# Minibinder substitutions against a bacterial multidrug transporter

The binder covers a patch of a bacterial multidrug transporter where short strands meet the ends of helices and their connecting loops. Two binder helices and the loop between them face this surface.

Target sequence, possibly a single domain: MTKMLVHVHTGPQDPTKATLAFLVAATAAEEEDVSVFLAGDAVHLFAPETIASLEGQGTGRLRDHLQRIEKAGGTYYLSGKSAAARGYDDSILAERPASFAMPDVLVRLAREADCVLCY

Starting binder: HDHDDDDDDEEEFQEYIQRLDRMMKRFISLMEEGRSDLQQLRNILKFIRRNLEELYEEFGPEYEDEYQELYDRFEELEEMFEEKQ

This is the structural model for those sequences.
């Protein structure tokens, strides 16, 4: 099965680009092994109020994309440094298939992926 | 009844089973890599358990044998996780 990495830096200040990243990840997860790595302002996308409300122009709702990804077996990584810098602790992971990760994990995921998409 | 017909229910059930199967296989793959954060592995197991409970609530009596097979596989994953700790 093809491995795909979706690397997301865009936060909720750009709802269309942020939700597009997750729309693409959700679509790919139906056929591929998808990992999503959130860094920088993108870690805000996991905040419960953002998940509940974020919608892009023609790119759907964040909460719907997360549901599709998770049911398809996709997994998430949030930059531990980015999360700490923004005041999040591990409660932001909820019980999603997610963990905090450092840059070494991102580099490994990218090296092992057949395709890397960045948003 | 609350659902349209049996063909739609069967197709929906099979898609759901396939998606759960993917997450269980993802868990095994991450366990075998040996580099995965225990937090992620534990959260995957919690996700699988929740989805098995929801699947049973939606379809369980009609698909009891399929559900039991998935649940037995899930218990094996829990045992693998406990041995890794």
């Amino acid at each position: 099965m093809t491995k795909m990495l979706v690397h997301v830096h865009t936060g909720p200040q750009d709802p269309t680009k942020a939700t597009l990243a997750f729309l693409v990840a959700a679509t790919a997860a139906e056929e591929e092994d998808v990992s999503v790595f959130l860094a920088g302002d993108a870690v805000h996308l996991f905040a419960p109020e953002t998940i509940a409300s974020l919608e892009g122009q023609g790119t759907g709702r964040l909460r719907d994309h997360l549901q599709r990804i998770e049911k398809a077996g996709g997994t998430y990584y949030l930059s531990g440094k980015s999360a700490a810098a923004r005041g999040y602790d591990d409660s932001i992971l909820a019980e999603r298939p997610a963990s905090f990760a450092m840059p070494d994990v991102l580099v490994r995921l990218a090296r092992e992926a057949d395709c890397v998409l960045c948003y | 009844h609350d659902h349209d017909d049996d063909d739609d229910d069967e197709e929906e059930f099979q898609e759901y089973i396939q998606r759960l199967d993917r997450m269980m296989k993802r868990f095994i793959s991450l366990m075998e890599e040996g580099r995965s954060d225990l937090q992620q592995l534990r959260n995957i197991l919690k996700f699988i358990r929740r989805n098995l409970e929801e699947l049973y609530e939606e379809f369980g009596p009609e698909y009891e044998d399929e559900y039991q097979e998935l649940y037995d596989r899930f218990e094996e994953l829990e045992e693998m996780f406990e041995e890794k700790q």

All structures and binding outcomes here are computed, not measured. Each mutant is compared with the baseline, the best design so far. Substitutions always refer to the binder.

## S36D+Q40L

Loop residue S36 has no steady target contact. Q40, in the second helix, hydrogen-bonds to target Y77 and the Y76 backbone and lies against Y77, A98 and S99. The mutant brings a large predicted gain and becomes the baseline.

L40 gives up the hydrogen bonds, keeps the packing and adds target T75, while D36 makes no steady contact. A nonpolar side chain probably suits this strand surface, though neither substitution is tested alone.

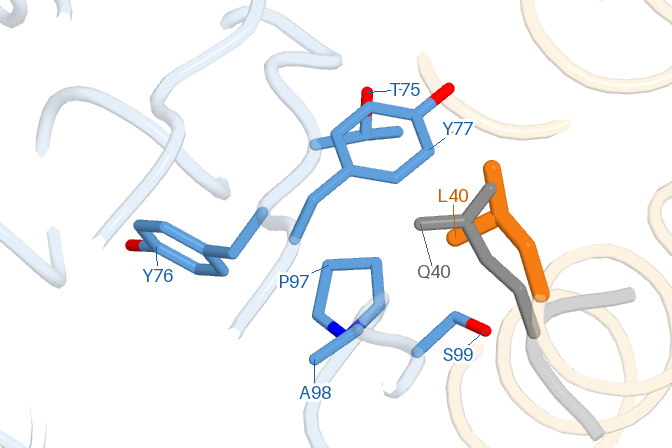
Q40L beside target T75, Y77, A98 and S99, with the old side chain gray, the new one orange and target residues blue. Throughout, dashed lines are the polar contacts of just the one model drawn; the text follows the consensus of the predictions, so the two can differ.

## E33M+Q39Y+F47N

E33, in the first helix, forms a salt bridge with target K3, near the like-charged E112. Q39 hydrogen-bonds to target S99 and the F100 backbone, and F47 rests on target E70 and P97. The mutant is predicted to bind far worse.

M33 loses the salt bridge, Y39 turns toward target L93 and A94, and N47 only grazes the surface the ring covered. Any of these could contribute.

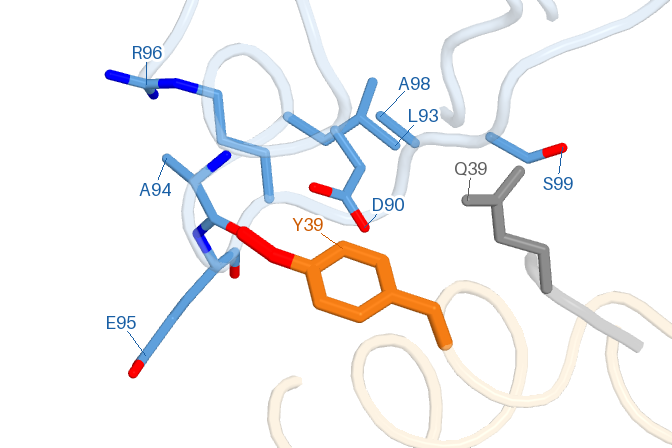
Q39Y with target L93, A94, A98 and S99.

## L40Y+F47L+R50E

L40 sits on the target strands, F47 covers target E70 and P97, and R50 pairs with target E95. The result is a predicted loss.

Y40 adds hydrogen bonds to target T75 and Y77, and L47 keeps the same neighbors. E50 loses contact, plausibly repelled by E95, and binder M23 slips off target E70 and P97.

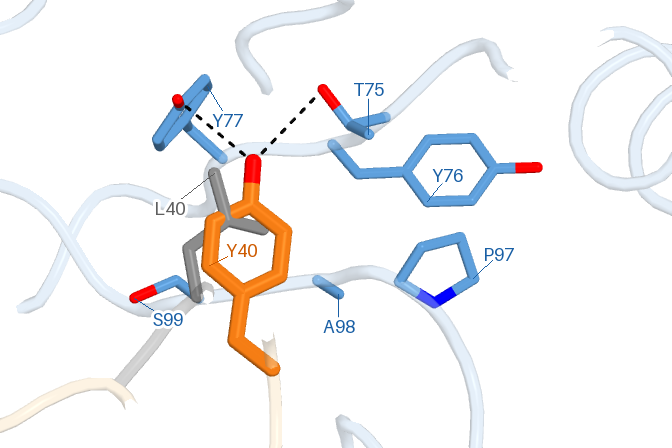
L40Y with target T75, Y77, P97, A98 and S99.

## R19H+M23T+E33D+N43E

In the first helix, R19 leans on target K71, M23 spans target E70, G73 and P97, and E33 pairs with target K3. N43 hydrogen-bonds to the target A98 backbone. This mutant scores far below the baseline.

H19 still meets K71, but the shorter T23 and D33 largely lose touch, suggesting that reach matters. E43 lacks the amide hydrogen donor and merely rests against A98.

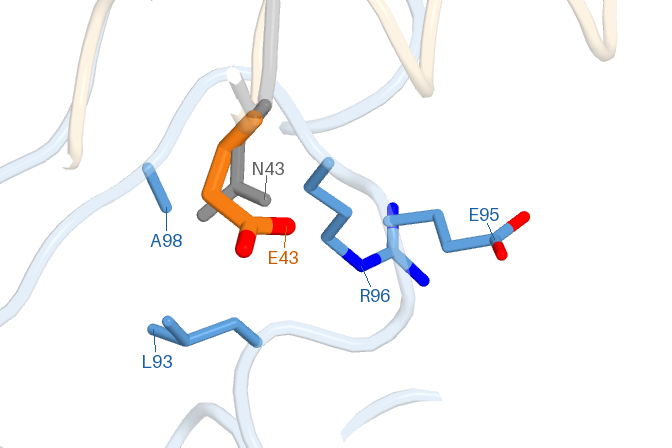
N43E with target L93, E95, R96 and A98.

## M23R+R35K

M23 lies across target E70, G73 and P97. Loop residue R35 forms a salt bridge with target E112, close to the positive R108. The pair makes a much poorer predicted binder.

K35 keeps the salt bridge. R23 bonds to the E70 backbone but leaves P97, and binder R26 loses its bond to the target V34 backbone and its packing against T75. That disturbance may outweigh new bonds from binder D36 to target Y77 and R108.

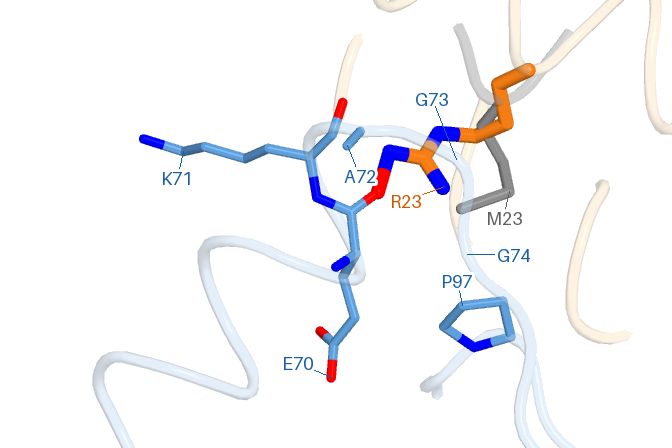
M23R with target E70, K71, G73 and P97.

## D8E+N51S

Neither D8 nor N51 steadily touches the target. Predicted binding is essentially unchanged, and the baseline stays. The new residues also make no steady contact, which likely explains the indifference.

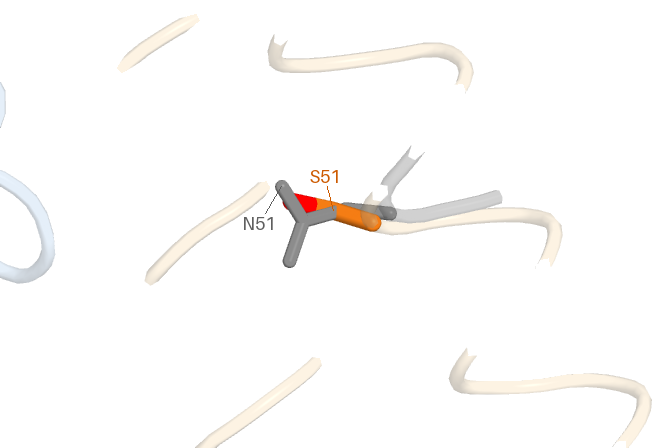
N51S, with no target residue close enough to draw.

## E15F+M23N+N43F+R50M

E15 and R50 form salt bridges with target K71 and E95, respectively. M23 covers target E70, G73 and P97, and N43 bonds to the target A98 backbone. The predicted loss is large.

The model cannot place this binder reliably, so its contacts are unknown. Removing charge pairs and a backbone hydrogen bond together is a plausible cause.

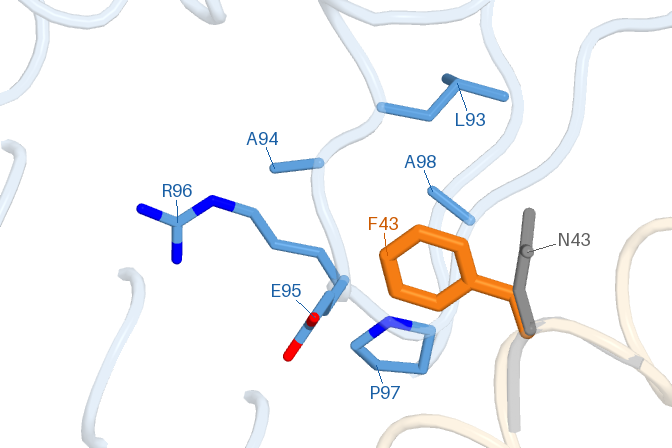
N43F laid onto the baseline pose, near target L93, R96, P97 and A98.

## E15L+D37K

E15 pairs with target K71, while loop residue D37 only brushes target Y77 and R108. The mutant is predicted to bind worse.

L15 loses contact, and K37 just reaches Y77. The missing salt bridge may be responsible, as may the added positive charge near R108.

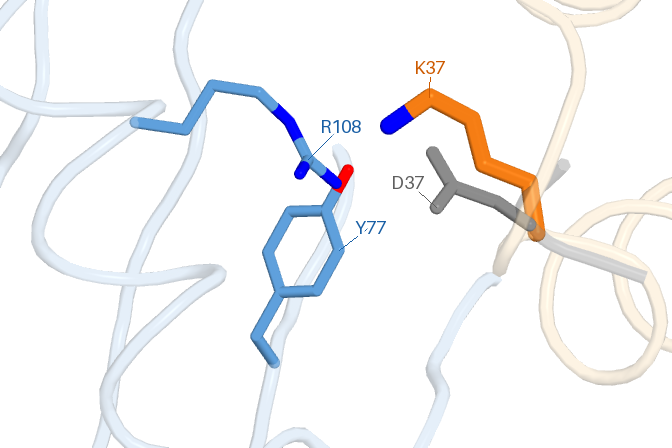
D37K with target Y77 and R108.

## R22S+M23R+F47M

R22 rests on target A72 and bonds to its backbone. M23 and F47 share target E70 and P97. The mutant scores far below the baseline.

No dependable binding pose emerges. Serine is probably too short to replace R22, and both residues covering P97 change with it.

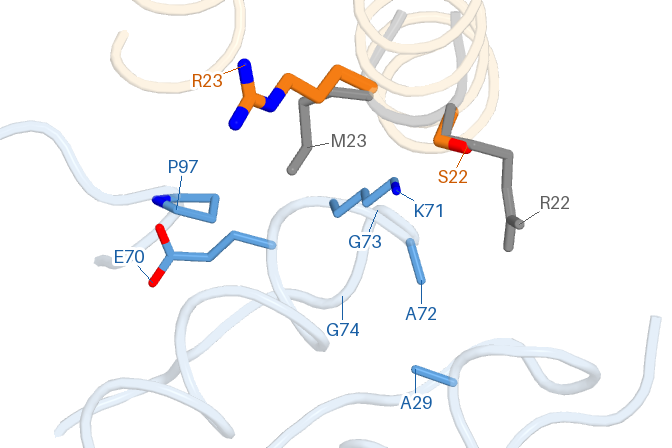
R22S and M23R with target A29, E70, A72 and P97.

## R19M+R22S+R26F

R19 and R22 lie against target K71 and A72, respectively. R26 hydrogen-bonds to target S35, T75 and the V34 backbone. Replacing these arginines gives a large predicted loss.

The pose is again uncertain. Phenylalanine cannot supply the hydrogen bonds of R26, but the other substitutions may share the blame.

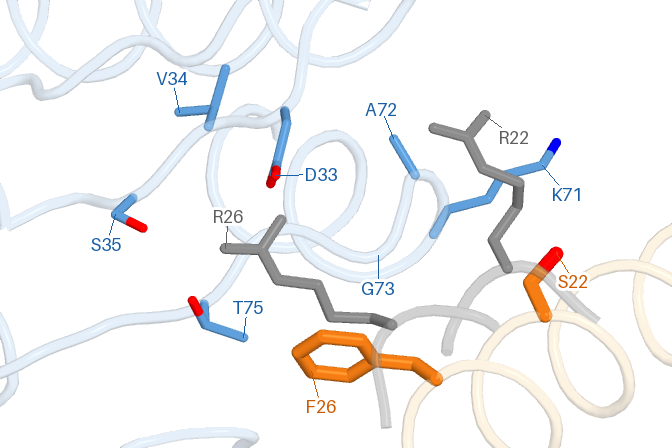
R26F and R22S with target V34, S35, A72 and T75.

## I17V+F47Y

I17 has no steady target contact, and F47 covers target E70 and P97. The mutant scores about level with the baseline and is not kept.

V17 stays out of contact, and Y47 covers the same residues. The ring seems to do the same job with a hydroxyl attached.

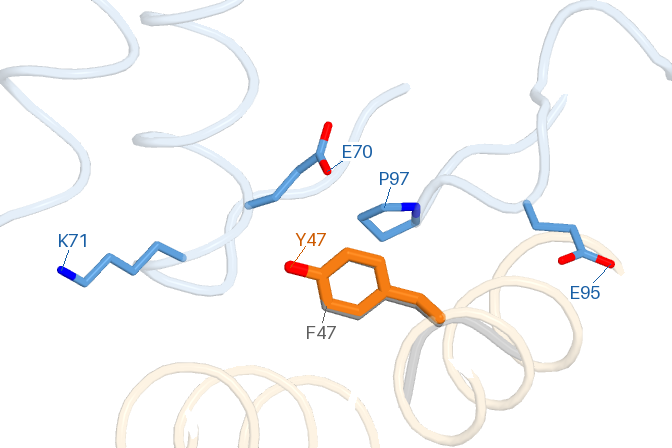
F47Y with target E70, K71, E95 and P97.

## Q18A+Q39T

Q18 grazes target K71, while Q39 bonds to target S99 and the F100 backbone. This is a poorer predicted binder.

A18 makes no steady contact. T39 still touches S99 but forms neither hydrogen bond, probably because it is too short.

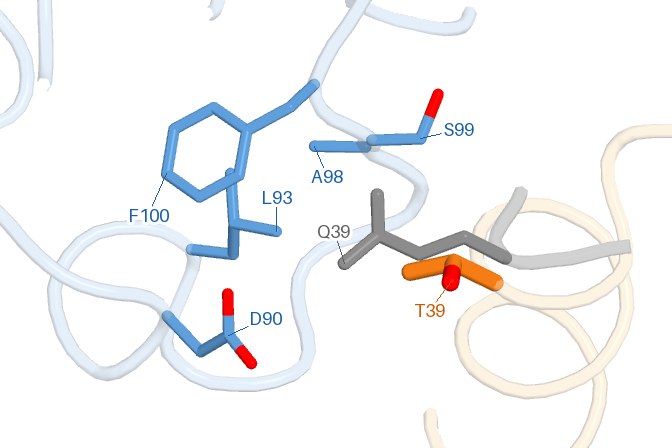
Q39T with target L93, A98, S99 and F100.

## R26T+E33D+N43F+F47Y

R26 bonds to target V34, S35 and T75, and N43 to target A98. E33 pairs with target K3, and F47 covers target E70 and P97. The mutant is predicted to bind far worse.

Its placement is unresolved. Since F47Y was tolerated earlier, suspicion falls on the changes to the polar anchors.

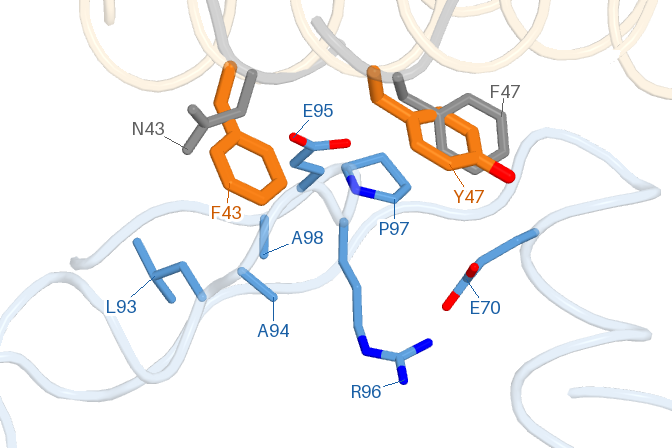
F47Y and N43F laid onto the baseline pose, near target E70, P97 and A98.

## Q18M+F47H

Q18 lightly touches target K71, and F47 lies on target E70 and P97. The outcome is a predicted loss.

M18 has no steady contact. H47 keeps both neighbors and bonds to the E70 backbone, but binder M23 shifts from target E70, G73 and P97 to K71. The smaller, more polar ring may cover this patch less well.

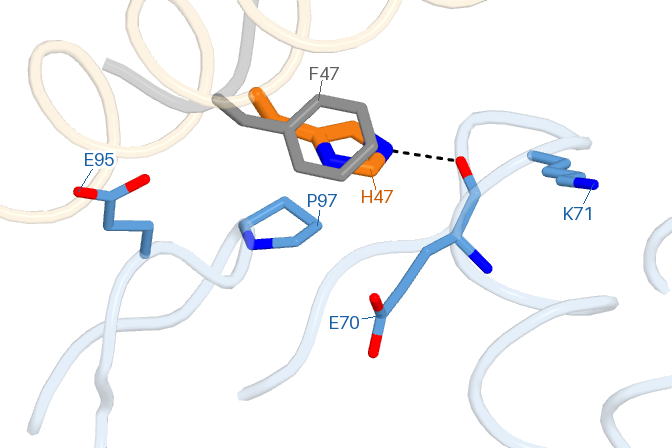
F47H with target E70, K71, E95 and P97.

## R26L+Q39H+L40K

R26 bonds to target V34, S35 and T75, and Q39 to target S99 and F100. L40 fits against target T75, Y77, A98 and S99. The mutant scores far below the baseline.

No reliable pose is found. Leucine cannot replace the bonds of R26, and lysine would probably bury a charge where L40 sat.

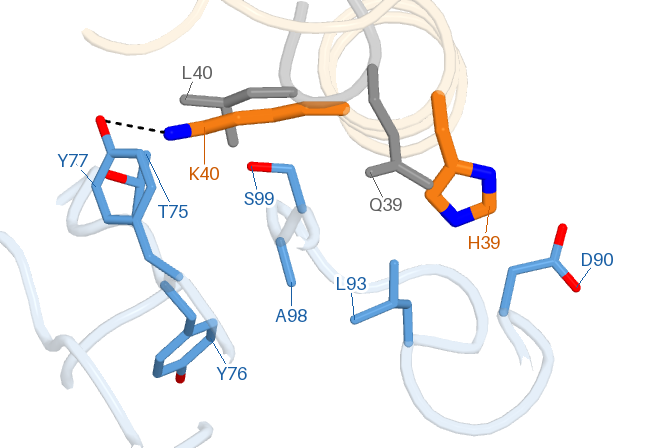
L40K and Q39H with target T75, Y77, A98 and S99.

## R19Q+R35K+F47Y+R50K

R19 leans on target K71, and F47 on target E70 and P97. R35 and R50 pair with target E112 and E95, respectively. The mutant is predicted to bind better and becomes the baseline.

These contacts all survive. K35 also rests against target R108, and binder R22 gains a bond to the K71 backbone. Q19 may ease repulsion from K71, but no substitution can be credited alone. Keeping R35K here also points to M23R as the likelier problem in their earlier pairing.

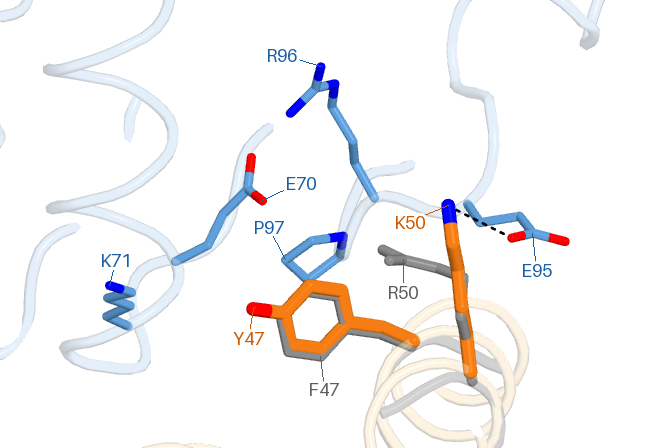
F47Y and R50K with target E70, E95 and P97.

## M23Q+D37S+E83A

M23 covers target E70, G73 and P97, D37 grazes target S99 and F100, and E83 has no steady contact. The mutant scores above the baseline and replaces it.

Q23 moves to target K71 and bonds to its backbone, as binder R22 loses its own bond there. Binder I44 gains target T75, S37 only brushes S99, and A83 makes no steady contact. Glutamine may offer a fit that threonine, asparagine and arginine lacked, though the accompanying substitutions differ.

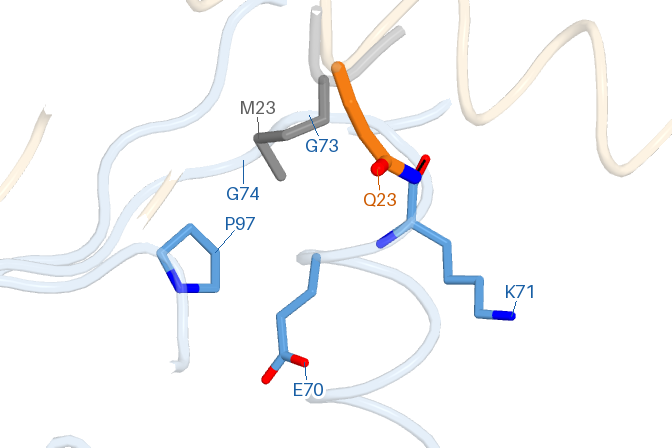
M23Q with target E70, K71, G73 and P97.

## The resulting design

The best design carries R19Q+M23Q+R35K+S36D+D37S+Q40L+F47Y+R50K+E83A. It is predicted to bind far better than the start, with a confidently modelled interface.

Final binder: HDHDDDDDDEEEFQEYIQQLDRQMKRFISLMEEGKDSLQLLRNILKYIRKNLEELYEEFGPEYEDEYQELYDRFEELEEMFEAKQ

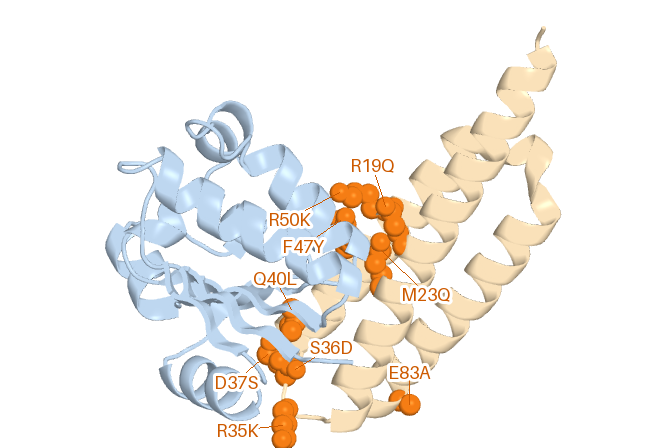
The final complex, with the target pale blue, the binder pale orange and side chains changed from the start as orange spheres.

## What this target wants

The predictions favor nonpolar packing surrounded by polar anchors. Binder L40 covers target T75, Y77, A98 and S99, with I44 alongside on T75 and P97. Position 47 does best with phenylalanine or tyrosine over target E70 and P97.

Arginine appears valuable at binder positions 22 and 26. In the final model, R22 bonds to the backbones of target A29, E30, E32 and A72, and R26 to target V34, S35 and T75. Every mutant replacing either lacks a reliable pose, although all carry other changes. Binder amides Q23, Q39 and N43 suit the exposed backbone of target K71, F100 and A98, respectively.

At the rim, the models favor complementary charges: binder E33 with target K3, K35 with E112, and D36 with R108. A positive residue at binder position 50 can pair with target E95, though that contact is not steady in the final model.

The predictions argue against shortening the polar anchors, placing a charge at binder position 40, arginine at 23, or an acid facing target E95. Extra hydrogen bonds alone do not ensure a predicted gain, and because every mutant combines substitutions, these preferences remain inferences.